The target is the ribosomal processing cysteine protease Prp from Clostridia.

Target sequence: MITAKIFRNSRGAVSGFEISGHAGYAEHGGDIVCAAVSAIAYTAAGYFSEKKCGEKPFEYSEREGFMKLSAPQIGTEASEDRAAADAVLEAAVIGLKQIALSYGTEYIKVID

Starting minibinder sequence: GRERRRLRLHILRKMIEAARDLLAAARGAPQEFRDSADASLRAWEERVRRPVDSDEFRRLHVGIPALILRLIAVSEELKRQQ

In silico complex, binder last:
């Protein structure tokens, strides 16, 4: 089972997410859920790897069976870049929830 | 910076790994599809052995997930036929 934990800031915007666990179903000839989650998560990470903004582009850490992405600090003031980052992260969370709805909580659980 | 270039390659490699896992599981897929997917993955695996610039990253960042989506669709069809 994959667990996706969603983090939000005090304003309710998505500030990041953690993805953990192995879909034990990879042993059964490839896990569609794992691949779908990877496509969503790394698409969001790729957006931030291209963005030249703020003091730090984003925070990223990874270890076996665990991935965390945190929104970059694009200044403390509201800006178009912050709004875009919020939208990208919210879109990623929506995608993760759609996967969980489509395949069920035995494959993926989204904790928001 | 150097940290960004390292992260770009890491992202691409992780997506390639996901596509490889799906392809390995899609044994019943048409051979032409499997051969085409394998050729794309081989080219991408070779390409990510060295740094990529922003233009190239954007192409791969679209292209690799596009293959993942095609592999998912094929895998779903194979499961439906069981």
């Amino acid at each position: 089972m994959i667990t996706a934990k969603i983090f939000r800031n005090s304003r309710g915007a998505v500030s990041g997410f953690e993805i953990s666990g192995h879909a034990g179903y990879a042993e059964h000839g490839g896990d569609i859920v794992c691949a779908a989650v990877s496509a969503i998560a790394y698409t969001a990470a790729g957006y931030f790897s291209e963005k030249k903004c703020g003091e730090k582009p984003f925070e990223y850490s990874e270890r076996e069976g665990f991935m965390k992405l945190s929104a970059p600090q694009i200044g403390t003031e509201a800006s178009e870049d912050r709004a875009a980052a919020d939208a990208v992260l919210e879109a990623a969370v929506i995608g993760l929830k759609q996967i969980a709805l489509s395949y069920g909580t035995e494959y993926i659980k989204v904790i928001d | 910076g150097r940290e960004r270039r390292r992260l770009r390659l890491h992202i691409l490699r992780k997506m390639i790994e996901a596509a490889r896992d799906l392809l390995a599981a899609a044994r019943g897929a048409p051979q032409e599809f499997r051969d085409s997917a394998d050729a794309s993955l081989r080219a991408w695996e070779e390409r990510v052995r060295r740094p990529v610039d922003s233009d190239e990253f954007r192409r791969l960042h679209v292209g690799i997930p596009a293959l993942i989506l095609r592999l998912i669709a094929v895998s779903e069809e194979l499961k439906r036929q069981q």

All structures and binding outcomes here are computed predictions, not measurements.

What happens when L7W and M15V are made together in the binder's first helix?

Predicted affinity falls. Binder L7 originally rests against target F58 and Y60, and binder M15 against target Y42. The variant cannot be placed reliably on the target, so its contacts are unknown. Tryptophan may be too bulky, or valine too short, but this step cannot separate the two effects.

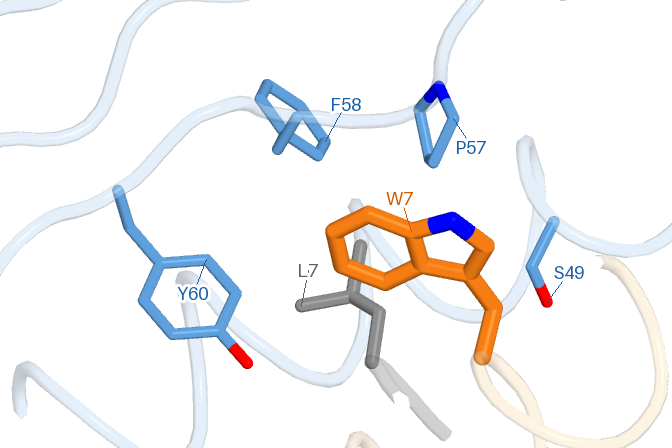
Binder replacement L7W, with the old side chain in gray, the new one in orange, and target S49, P57, F58 and Y60 in blue. In every panel, a dashed line is a polar contact in that particular model; the text counts only contacts that most of the models share.

What does E76D do in the binder's third helix?

The modelled interaction gets weaker. Binder E76 lies against target I32 and Y103 and hydrogen-bonds to the tyrosine. Aspartate keeps the charge but is one carbon shorter, so it may fall short of these partners, though there is no dependable model of the complex to confirm this.

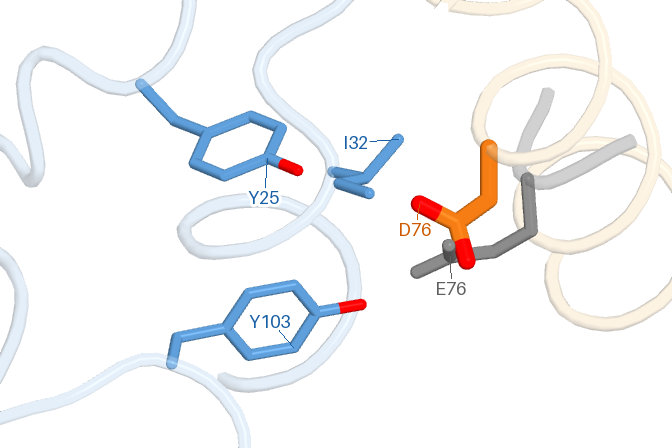
Binder replacement E76D beside target Y25, I32 and Y103.

How does the binder fare with A25R in the first helix and I72Q in the third?

The pair brings a large predicted loss. Binder A25 sits against target G29, while binder I72 covers a nonpolar patch formed by target I32, A35 and A36. The new binding arrangement is uncertain. Arginine could crowd the target loop, and polar glutamine could be a poor match for the patch; either or both may be responsible.

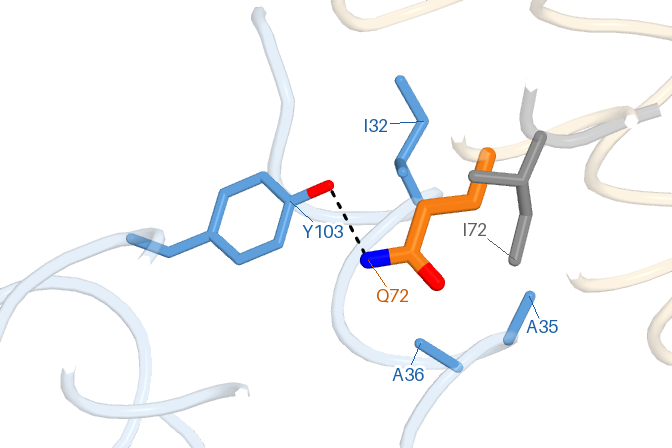
Binder replacement I72Q with target I32, A35, A36 and Y103.

Does D21N, in the first helix, make a difference?

It is predicted to be neutral and is not kept. Binder D21 only grazes target G30, and asparagine forms no lasting contact with the target. At this stage, the negative charge seems to matter little.

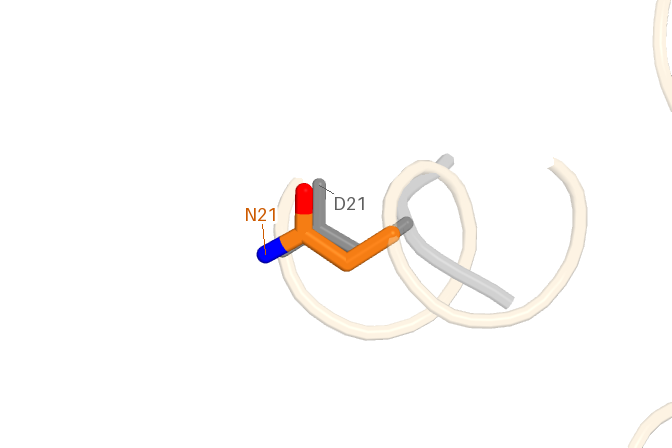
Binder replacement D21N, with no target residue near enough to be drawn.

What if binder position 76 is trimmed to a methyl group with E76A?

This variant is predicted to bind more weakly than the starting design, which remains the best design so far. Its position on the target is unresolved, but alanine cannot make glutamate's side-chain hydrogen bond to target Y103 and probably offers less surface to target I32.

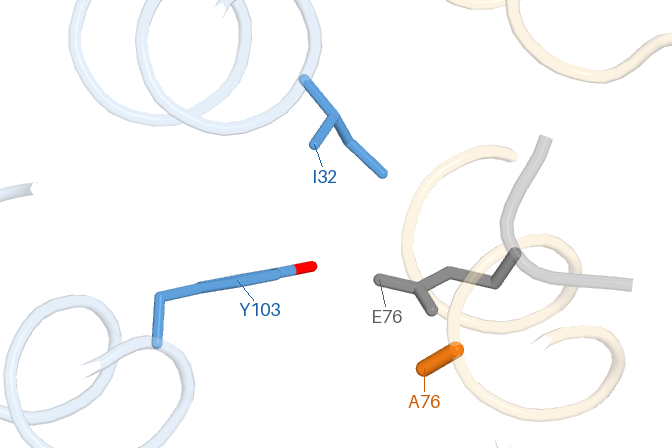
Binder replacement E76A near target I32 and Y103.

What comes of A25G in the first helix?

Predicted affinity rises sharply, making this the best design so far. Where binder A25 presses on target G29, glycine only brushes G29 and G30. Elsewhere, binder D21 gains hydrogen bonds to the backbone of target G30, and binder A18 settles against target A35. Glycine usually costs helix stability, but removing the methyl group appears to let this helix sit closer to the target loop. That would also fit crowding by the earlier arginine.

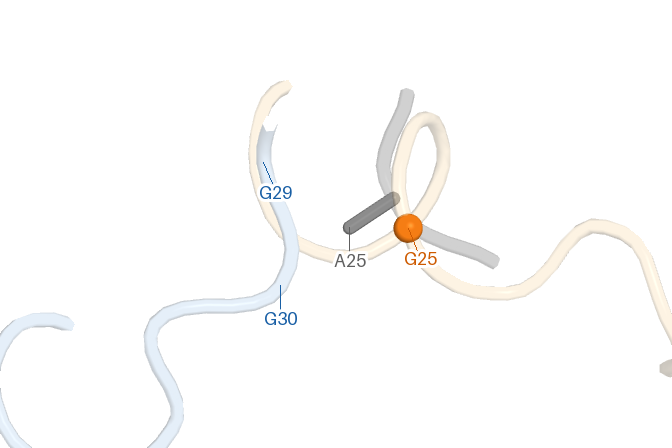
Binder replacement A25G next to target G29 and G30.

With binder G25 carried forward, how does E76A behave?

It is again predicted to be deleterious. Glutamate's hydrogen bond and packing with target Y103 disappear, and alanine keeps only faint contact with target I32. Binder I72 gains contact with target A35, while binder R4 loses target P57. In this setting, glutamate's reach still seems useful.

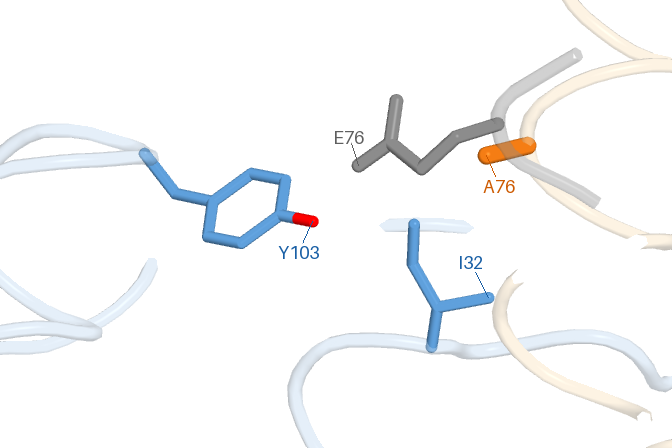
Binder replacement E76A shown with target I32 and Y103.

What is the effect of L22H in the first helix?

The modelled interaction gets much weaker. Binder L22 nestles against target G30, I32 and A35, and the histidine variant yields no trustworthy placement. A flat, polar ring is probably ill suited to a largely nonpolar site that accommodates leucine's branched hydrocarbon chain.

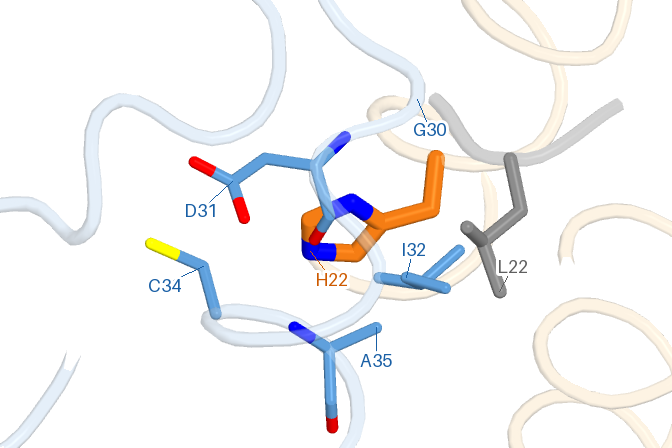
Binder replacement L22H among target G30, D31, I32, C34 and A35.

How does H61V in the third helix turn out?

Predicted affinity falls steeply. Binder H61 hydrogen-bonds to the backbone of target Y42 and T43 and lies against T43 and G46 on the same helix. Valine, shorter and lacking polar side-chain atoms, holds no consistent contact. The salt bridge from binder R58 to target E50 also goes, as does contact between binder R4 and target P57, suggesting that histidine helps seat the wider interface.

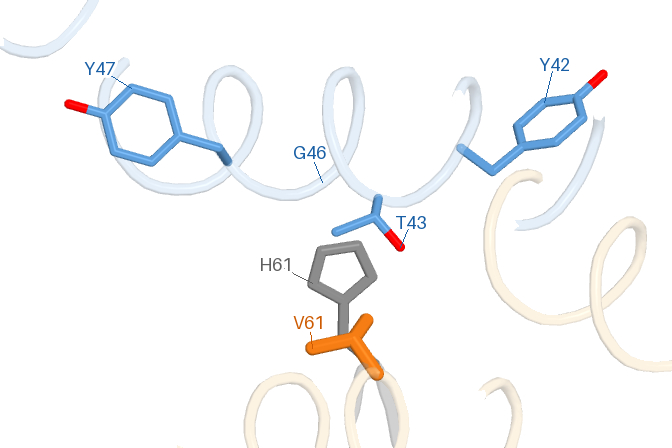
Binder replacement H61V facing target Y42, T43, G46 and Y47.

What follows when R8Q removes a charge from the first helix?

There is a predicted gain, and Q8 joins the best design so far. Arginine's salt bridge with target E50 gives way to glutamine hydrogen bonds with target S49 and E50, plus packing against S49. The shorter amide may fit this polar spot well enough to outweigh the contacts lost from binder R4 to target K51 and P57, and from binder L7 to target S49.

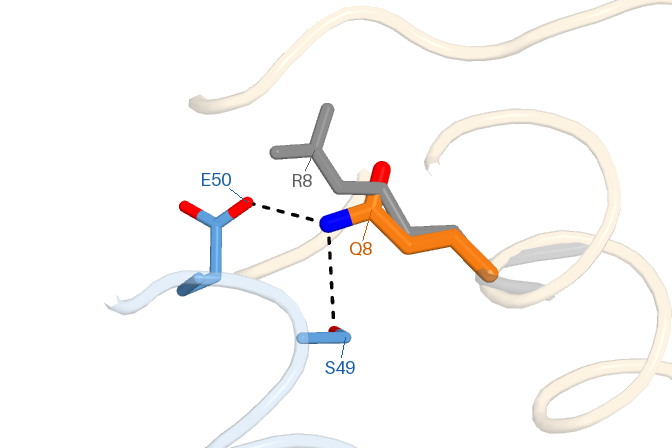
Binder replacement R8Q alongside target S49 and E50.

What about an aromatic ring at binder position 21, through D21Y?

The design is predicted to bind more weakly. By now, binder D21 rests on target G29 and hydrogen-bonds to the backbone of target G30 and D31. Tyrosine merely skims target Y25 and D31, while binder L22 loses target G30 and binder K79 loses target Y25. Given the earlier neutral result with asparagine, a small polar side chain seems to suit this loop.

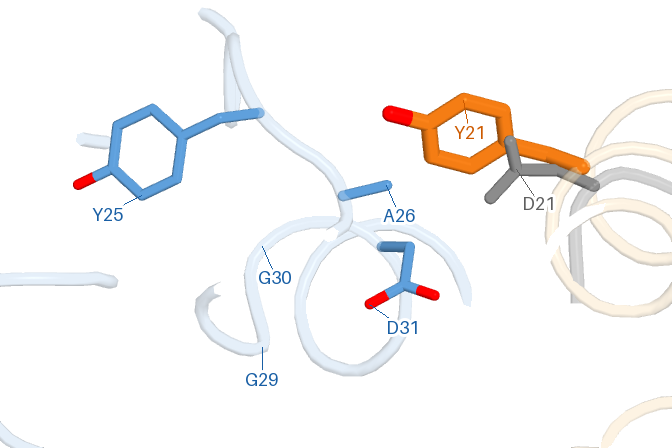
Binder replacement D21Y with target Y25, A26, G29, G30 and D31.

What do P65A and L69F do together in the third helix?

They are predicted to be beneficial, and both are carried forward. Proline and alanine at binder position 65 each make only slight contact with target T43. Binder L69 has no persistent partner, whereas phenylalanine reaches target I40 and T43. The first helix's contacts change too: binder I11, M15 and A18 gain target G46, T43 and A39, respectively, while binder L7, Q8 and H10 give up some contact. Removing proline may regularize the helix, and the ring may add useful packing, but neither replacement is tested alone.

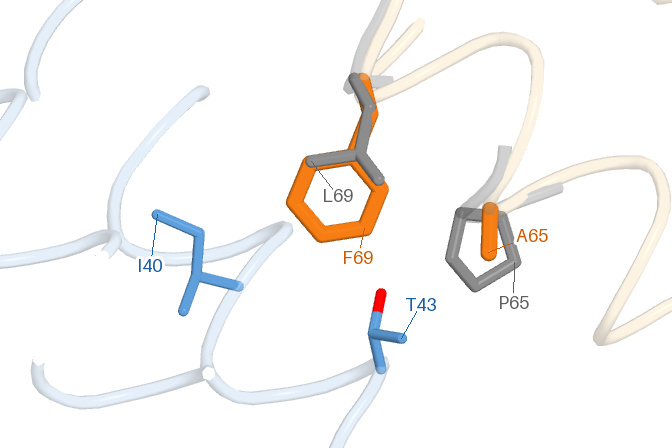
Binder replacements L69F and P65A near target I40 and T43, with the old binder overlaid on the new pose.

How does the binder respond to L22F in its first helix?

The predicted loss is large. Phenylalanine touches the same target residues as leucine, I32, A35 and A36, so the local contacts do not explain it. However, binder F69 loses target I40 and T43, and binder E76 loses its packing against target S102, perhaps because the larger ring displaces the third helix. Together with L22H, this suggests that shape matters here and that being nonpolar is not enough.

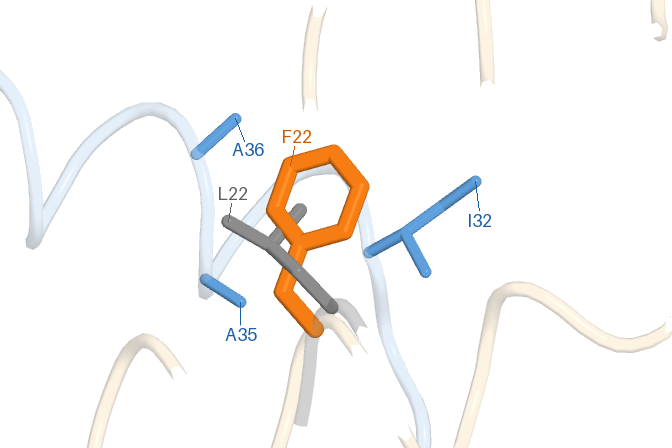
Binder replacement L22F against target I32, A35 and A36.

Where does I68A, in the third helix, lead?

The variant is predicted to bind more tightly and becomes the best design so far. Binder I68 bears on target A39, which alanine hardly reaches. Binder L7 regains target F58 and binder Q8 regains its packing with target S49, although binder I72 loses target I40. Less bulk opposite the target helix may let the rest of the binder settle more comfortably.

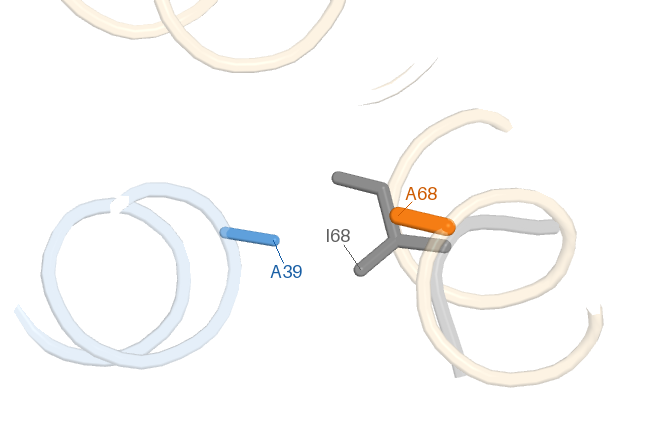
Binder replacement I68A opposite target A39.

Does S75V in the third helix change anything?

Predicted affinity stays about level, so serine is retained. Binder S75 has only marginal contact with target I32 and Y103, while valine sits against I32. Binder E76 gains target Y103, but binder R5 loses its salt bridge with target E50 and binder H61 loses target Y47. These changes may offset each other.

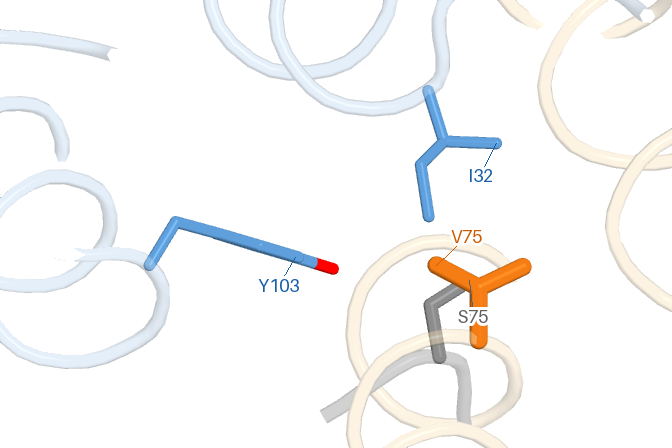
Binder replacement S75V beside target I32 and Y103.

What results from combining F69A and E76A in the third helix?

The modelled interaction is essentially unchanged, and neither replacement is kept. Binder position 69 loses its hold on target I40 and T43. Binder E76, now hydrogen-bonded to target S102, gives way to an alanine that only brushes S102 and Y103. New packing from binder A65 to target T43, binder I72 to target I40 and binder H10 to target E62 may compensate, despite losses at binder R5 and Q8. Neither large side chain appears indispensable in this setting, though their separate effects are unknown.

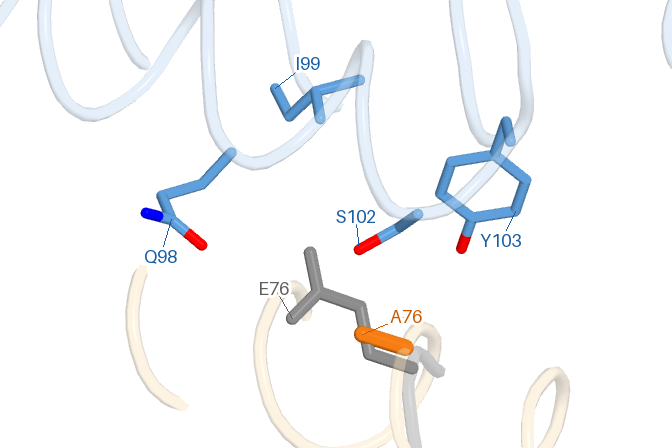
Binder replacement E76A with target Q98, I99, S102 and Y103.

Which design comes out best overall?

The one carrying R8Q, A25G, P65A, I68A and L69F, which has a confidently modelled interface and is predicted to bind far more tightly than the start.

Its sequence: GRERRRLQLHILRKMIEAARDLLAGARGAPQEFRDSADASLRAWEERVRRPVDSDEFRRLHVGIAALAFRLIAVSEELKRQQ

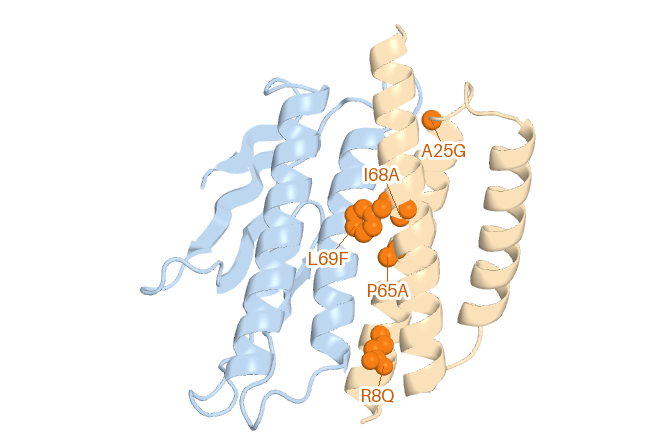
The whole final complex, with the target in pale blue, the binder in pale orange, and side chains that differ from the start as orange spheres.

What does this target want from a binder?

The predictions favor two helices lying close against the target. Binder L22 supplies a branched aliphatic side chain for target I32, A35 and A36, with nonpolar binder I72 alongside. Binder H61 combines packing with hydrogen bonding to the backbone of target T43. Binder L7, I11, M15 and F57 add nonpolar contact, though none is tested alone. Around target S49 and E50, polar partners are favored: glutamine at binder position 8, accompanied by salt bridges from binder R5 and R58.

Small residues are favored where the surfaces approach closely: glycine at binder position 25, alanine at 68 and a short polar side chain at 21. Binder A65 and F69 are favored as a pair, while the value of E76 depends on its surroundings. The predictions argue against rings at binder positions 21 and 22, valine in place of H61, and added bulk opposite target G29 or A39.